# Designing a minibinder against an HxlR family regulator

An arginine, with a long hydrocarbon stem and a charged tip, stands beside a stretch of nonpolar side chains on the target, an HxlR family transcriptional regulator from Pacificimonas flava. A 67-residue minibinder lays two helices against this site.

Target: MLGPKRFADLKRAMPGISAPVLSQRLKDLEEVGVLVRETMGPPVSAQVYRLTEWGLELEGVLQALGNWAVKSPFRDPDAPMAVTSLILSLRTMFSAEAAAEMAARIQLVLDGEPFRMLIENGTLEIDRGTEPSADAALAGTPDAIVAFVYNDIPLDRLERAGGLSASGDRRIIAALPSIFALLSG

Starting binder: MSSEEKKEEKEKLVKFMKDILQFIRIILLLLAASMPNEKEREEAEKRFAKFYISLQQFVIDALEKIR

A model of the two together, with the target as the first chain:
């Protein structure tokens, strides 16, 4: 079946979302007629989701919203993101709840500028400097960090493309999207 | 406004924006999946990722303007 997505496919594409939250979002969208849930094939097959004809019309609405947002006077999505803007966004989007049981020292290197990222007991500290005791390191451009942390682009794909490199405990690096994403729930 | 009140208002706003972005992300994933072939699907995924990054960055920037 082309087009429909299984629940697991959607969850995998939305790091940080819990299964109960994703299930509720899909139920809400189904209830208002944006998508339908279908059971593919027998027996006990995966649930799949597809947009209704009305739901497909949302492409135009979302394109208009995106075009409007691109014109924001305090934003230029075609310009490279500044290092300081990324640091501010990480502080802003940090979820103390999602990070409550996480403890990590991360060396972050953004366009060659070193930062220490300390996560402990639901708190985040980011300061300029090197971290000799880092558990893991992540180096790249602010745009590559955004792609990885916020936008569901796999770490290994970004490393192959050359925009990002990770070392040390990769499980710590892999957890970053879950603690900075607006989608975590 | 006290710092406890500012923290509570910001948390409510972040939750609201999180919910909105989750709905939008689901719709974009299904829009890309609806393309008739693999080439168009891949092109849609790239286009929608750019939309989503732009929208997400707008939300981040707006939240940083709030006290």
């Amino acid at each position: 079946m082309l087009g429909p997505k299984r629940f697991a496919d959607l969850k995998r594409a939305m790091p940080g979302i819990s299964a109960p939250v994703l299930s509720q979002r899909l139920k809400d969208l189904e209830e208002v007629g944006v998508l339908v849930r279908e059971t593919m094939g027998p027996p006990v097959s995966a649930q799949v989701y597809r947009l209704t004809e009305w739901g497909l019309e949302l492409e135009g609405v979302l394109q208009a919203l995106g075009n409007w947002a691109v014109k924001s006077p305090f934003r230029d999505p075609d310009a490279p993101m500044a290092v300081t803007s990324l640091i501010l966004s990480l502080r802003t989007m940090f979820s103390a709840e999602a990070a409550a049981e996480m403890a990590a020292r991360i060396q972050l290197v953004l366009d060659g500028e070193p930062f220490r990222m300390l996560i402990e007991n639901g708190t985040l500290e980011i300061d300029r400097g090197t971290e000799p005791s880092a558990d893991a390191a992540l180096a790249g451009t602010p745009d590559a960090i955004v792609a990885f942390v916020y936008n569901d682009i796999p770490l290994d794909r970004l490393e192959r493309a050359g925009g990002l490199s990770a070392s040390g405990d990769r499980r710590i690096i892999a957890a970053l999207p879950s603690i900075f994403a607006l989608l975590s729930g | 406004m006290s710092s406890e009140e500012k923290k509570e208002e910001k948390e409510k706003l972040v939750k609201f924006m999180k919910d909105i972005l989750q709905f939008i992300r689901i719709i974009l994933l299904l829009l890309a999946a609806s393309m008739p072939n693999e080439k168009e699907r891949e092109e849609a995924e790239k286009r929608f990722a750019k939309f989503y990054i732009s929208l997400q960055q707008f939300v981040i920037d707006a939240l940083e303007k709030i006290r």

All structures and outcomes here are computational predictions, and none has been measured. Each round mutates the working design, the best so far, and is compared with it.

## Round 1: D19→E/L29→P

In the binder's first helix, D19 forms a salt bridge with target R25, while L29 rests against target L10, A13 and M14. What do glutamate and proline do here?

Result: The variant is inferior by the score and is dropped. E19 only grazes target R25, and P29 keeps just L10. The lost salt bridge may matter, as may proline's tendency to distort helices.

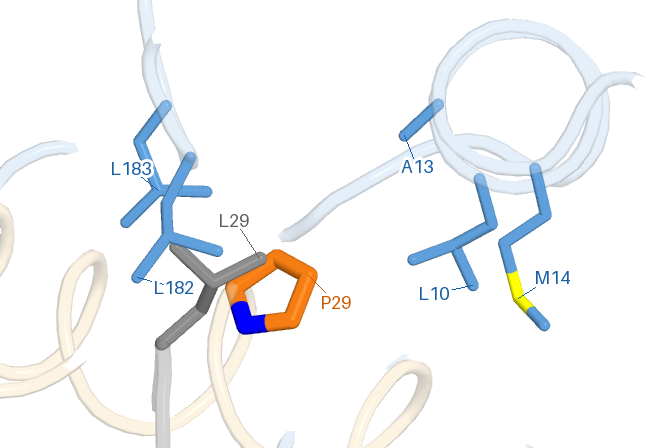
Binder L29→P near target L10, A13 and M14, with the old side chain gray, the new one orange and target residues blue. These views use one predicted model apiece and draw its polar contacts as dashes; the discussion ignores those that don't recur across predictions.

## Round 2: Q22→E/R25→Y

Binder Q22 touches target M14, I17 and L183 and hydrogen-bonds to target R25 and the L183 backbone. The binder's own R25 contacts M14 and L183 and pairs with target D152. How does moving the charges play out?

Result: By the score this pair is inferior, so neither is kept. E22 gains a salt bridge to target R25, but Y25 lies against M14 and L88 without the D152 pairing. The binder also shifts position, making the cause hard to assign.

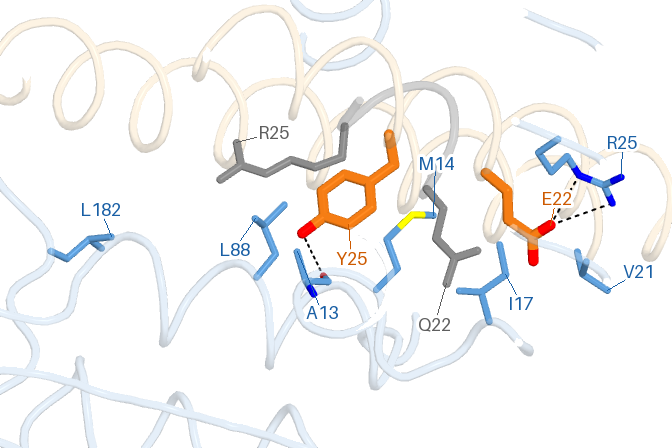
Binder Q22→E/R25→Y near target M14, I17, R25 and L88.

## Round 3: F23→Y/S54→Q

Binder F23 lies against target R25, D28 and L29. On the second helix, S54 just brushes target V70 and R75. What follows from an added hydroxyl and a longer polar side chain?

Result: The variant is superior by the score and becomes the working design. Y23 retains the ring's contacts and hydrogen-bonds to target D28, while Q54 makes a backbone hydrogen bond with R75. Binder R41 now reaches target L2. Either new bond could help.

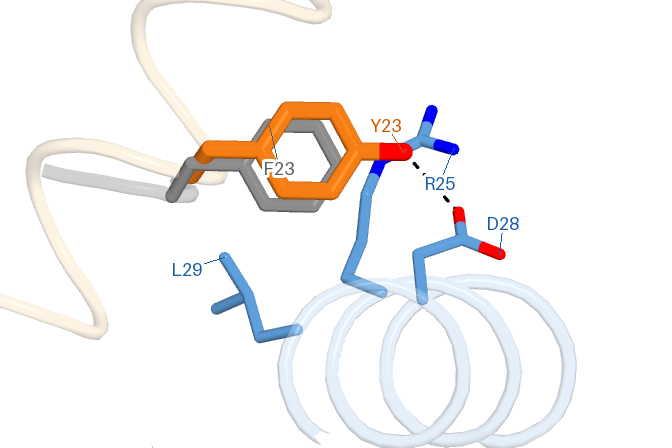
Binder F23→Y beside target R25, D28 and L29.

## Round 4: I26→H/F48→L

Binder I26 sits among target M14, L22, R25, L26 and L29, and binder F48 leans on target E59. How do histidine and leucine compare?

Result: This design is far inferior by the score and is discarded. It yields no reliable binding pose, so its contacts cannot be read. A polar ring plausibly suits the largely nonpolar pocket poorly, though F48→L may contribute.

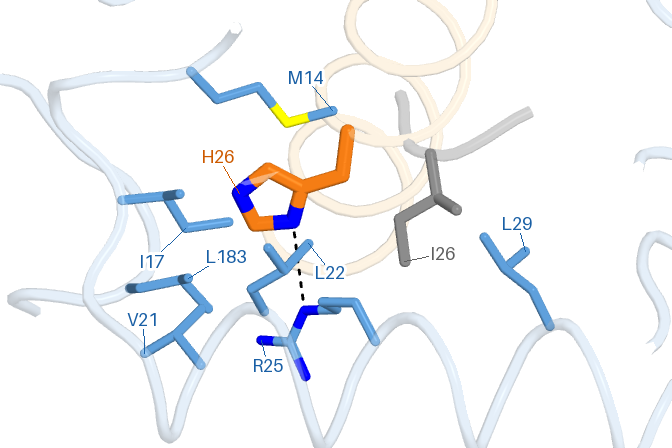
Binder I26→H among target M14, L22, R25 and L29.

## Round 5: D19→T/Q22→E/E43→R/A62→F

Binder D19 and Q22 both engage target R25, with Q22 also touching M14, I17 and L183. Binder E43 has no lasting partner, and A62 skims target F74. What does this combination do?

Result: The score rates it superior, and all four mutations carry forward. T19 hydrogen-bonds to target R25, while E22 takes over the salt bridge and still touches I17. F62 settles against target F74, and R43 remains free. The rearranged polar contacts and added aromatic packing are both plausible causes. Q22→E has now appeared in a loss and a gain, so its companions evidently matter.

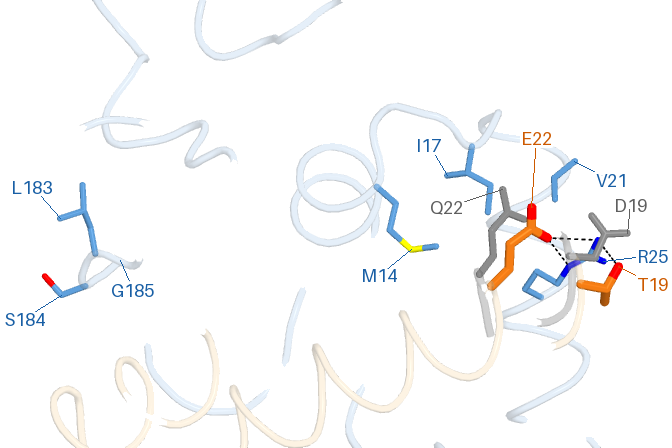
Binder D19→T/Q22→E near target I17, V21 and R25.

## Round 6: I26→F/L29→A

Binder I26 and L29 share target M14, with I26 also reaching L22 and L26, and L29 reaching L10 and A13. What happens when one grows and the other shrinks?

Result: The pair is far inferior by the score and is set aside. No dependable pose emerges. Phenylalanine is nonpolar but may be the wrong shape for the pocket, and alanine probably covers less of the target than leucine.

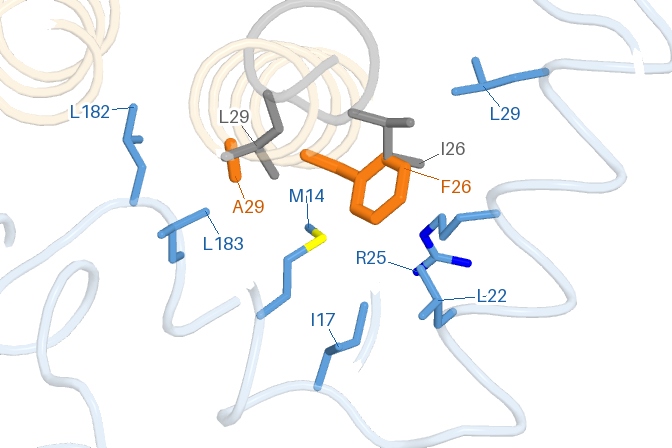
Binder I26→F/L29→A near target M14, L22, R25 and L29.

## Round 7: I26→G/F58→V

Binder I26 occupies the pocket between target M14 and L29, while binder F58 contacts target W68, A69, S72 and F74. What is the effect of making both smaller?

Result: Far inferior by the score, the variant is not kept, and its placement is uncertain. Glycine would leave the pocket empty and loosen the helix, while valine has much less surface than phenylalanine. Their effects cannot be separated.

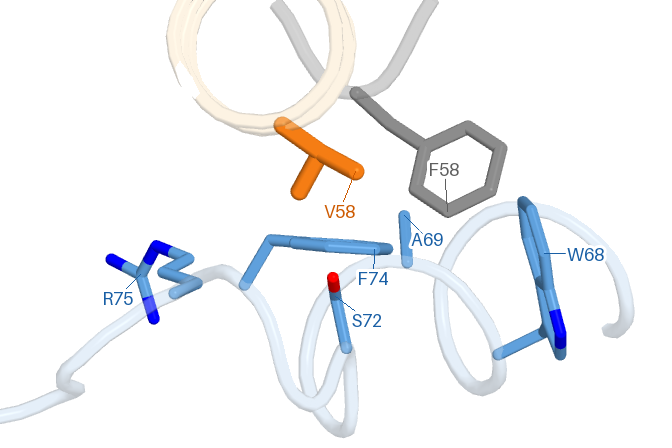
Binder F58→V near target W68, A69, S72 and F74.

## Round 8: K46→Q/A49→H/Q57→S/F58→I

Along the binder's second helix, K46 grazes target Y150, A49 grazes M93, Q57 touches S85, and F58 spans W68 to F74. How does remodelling this face fare?

Result: It is inferior by the score, and the working design stands. H49 gains target Y150 and L182, but Q46 and S57 make only glancing contact. I58 touches A69, V70 and R75, leaving W68 and F74. Binder L55 and D61 also lose contacts, suggesting a looser fit at this end.

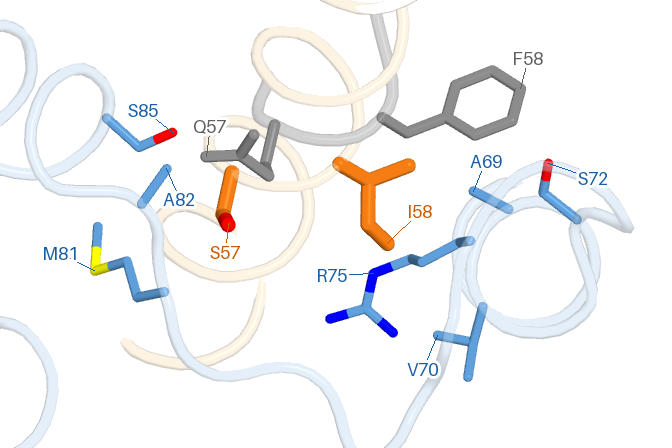
Binder Q57→S/F58→I near target A69, V70, R75 and S85.

## Round 9: E22→D/R41→H

Binder E22 touches target I17 and pairs with target R25, and binder R41 rests on target L2. What do two shorter side chains change?

Result: The designs are about level by the score, so neither mutation is adopted. D22 preserves the salt bridge but leaves I17. H41 touches M1 and L2 and hydrogen-bonds to the M1 backbone. Either acid seems able to serve the target arginine.

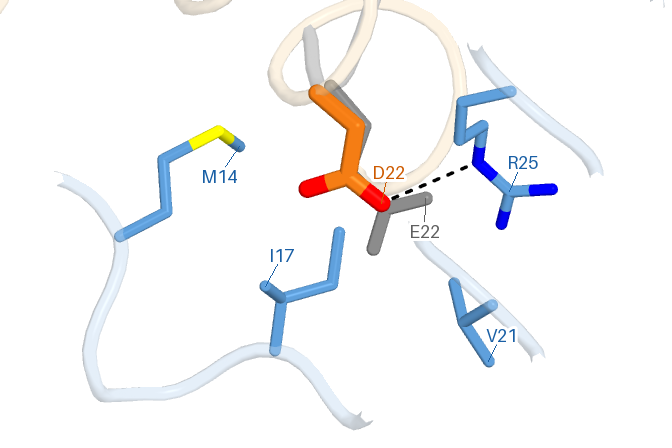
Binder E22→D near target I17 and R25.

## Round 10: I26→W/L28→W

Binder I26 nestles by target M14, L22 and L26, and binder L28 meets target L62. How does the interface respond to two tryptophans?

Result: The score places this variant far inferior, and it is rejected. The model finds no convincing pose. Crowding by either large ring is a likely explanation.

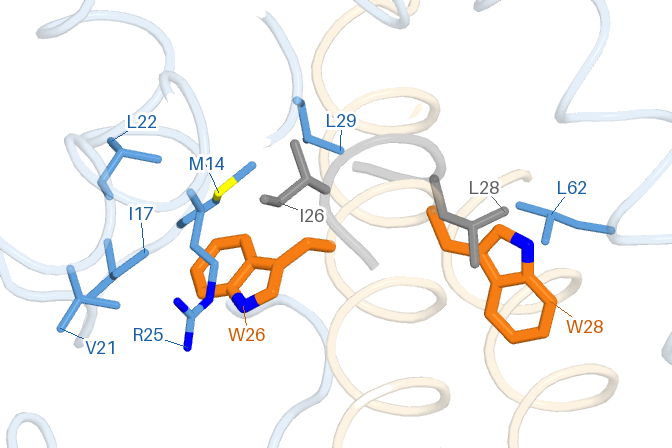
Binder I26→W/L28→W near target M14, L22, L29 and L62.

## Round 11: R25→K/F51→I

Binder R25 now touches target M14 and hydrogen-bonds to the backbone of target T92. Binder F51 lies on target L62 and G66. What comes of trimming both?

Result: The trimmed design is superior by the score and becomes the working design. K25 keeps M14 without the hydrogen bond, and I51 contacts L62 and Q63. Binder I27 gains target L62, R47 hydrogen-bonds to Q63, and Q54 reaches G66. Reduced bulk may let these neighbours settle closer.

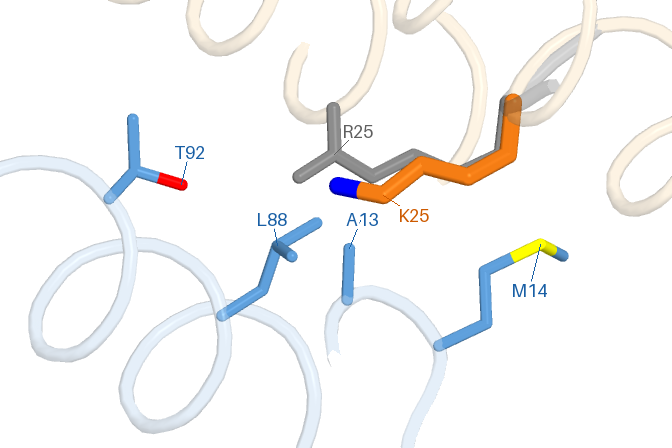
Binder R25→K near target A13, M14 and T92.

## Round 12: R47→G/L55→Q

Binder R47 forms a salt bridge with target E59 and a hydrogen bond with Q63. Binder L55 covers target L65 and G66. How do glycine and glutamine perform?

Result: They are inferior by the score and are not retained. G47 has no stable contact, while Q55 still touches L65 and hydrogen-bonds to its backbone. That bond probably cannot offset the lost salt bridge and glycine's cost to the helix.

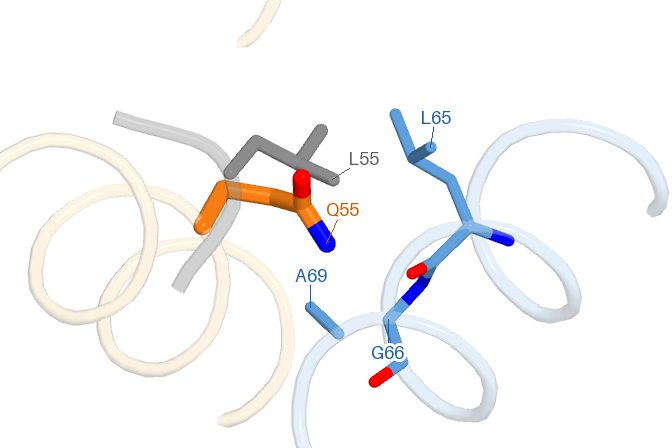
Binder L55→Q near target L65, G66 and A69.

## Round 13: F48→Y/L55→I

Binder F48 rests on target E59, and binder L55 on target L65 and G66. What do their close chemical relatives do?

Result: The score is essentially unchanged, and the working design stays. Y48 hydrogen-bonds to E59 and reaches target L182, but I55 touches only L65, and binder R47 loses its bond to Q63. Gains and losses may cancel.

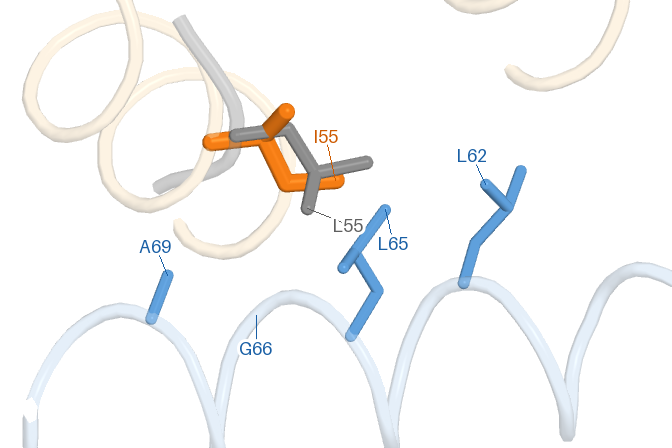
Binder L55→I near target L62, L65 and G66.

## Round 14: R43→Q/F48→V/F58→L/F62→L

Binder R43 has no regular partner. Binder F48 contacts target E59, F58 contacts W68, A69, S72 and F74, and F62 also meets F74. What if all three rings become aliphatic and the arginine neutral?

Result: This set is far inferior by the score and is abandoned. V48 trades E59 for L182, and L58 keeps only A69. Binder L62 still touches F74, and Q43 stays free. Lost packing at 58 is a likely contributor, consistent with rounds 7 and 8, though never tested alone.

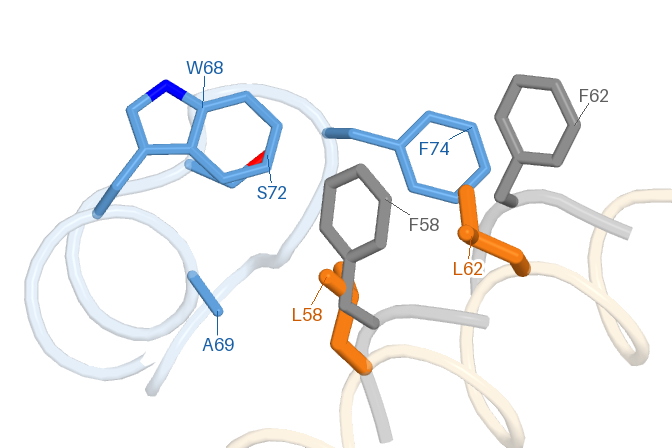
Binder F58→L/F62→L near target W68, A69, S72 and F74.

## Round 15: V14→A/L55→I

Binder V14 makes no persistent target contact, and binder L55 touches target L65 and G66. How does isoleucine fare alongside this alanine?

Result: The variant is comparable by the score and is not adopted. A14 stays clear of the target, I55 again keeps only L65, and binder Q56 picks up target L88. Position 55 appears to tolerate either isomer.

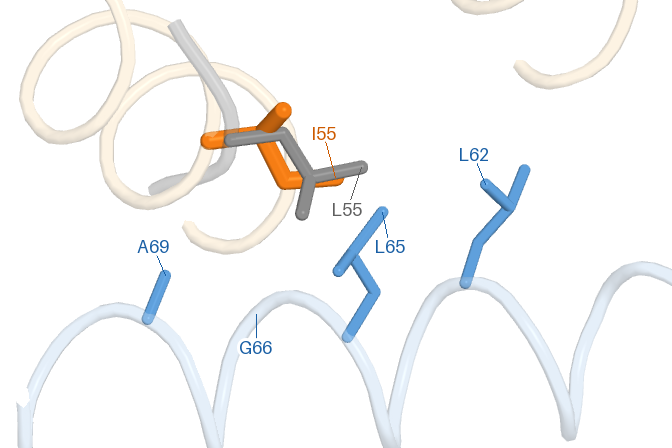
Binder L55→I beside target L65, G66 and A69.

## The overall best design

The design from round 11 is far superior to the start by the score and has a confidently predicted interface. It carries D19→T/Q22→E/F23→Y/R25→K/E43→R/F51→I/S54→Q/A62→F.

Final binder: MSSEEKKEEKEKLVKFMKTILEYIKIILLLLAASMPNEKERERAEKRFAKIYIQLQQFVIDFLEKIR

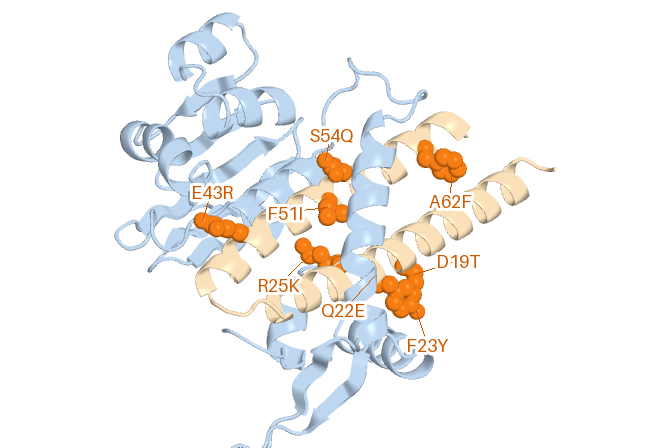
The final complex, with the target pale blue, the binder pale orange and side chains that differ from the start as orange spheres.

## What this target wants

The predictions favor an aliphatic core on the binder's first helix: I26 between target M14, L22, L26 and L29, supported by binder I24, I27 and L28 through L31. Around target R25 and D28, they favor threonine at binder position 19, an acid at 22 and tyrosine at 23, with lysine at 25 against target M14.

On the second helix, they favor R47 facing target E59 and Q63, an aromatic at 48, isoleucine at 51, glutamine at 54, and leucine or isoleucine at 55. Phenylalanines at 58 and 62 cover the patch around target F74.

Because mutations always come in groups, these preferences are inferences. The predictions argue most against replacing binder I26 with a ring or glycine, and also against losing the ring at 58, putting proline or alanine at 29, or putting glycine at 47.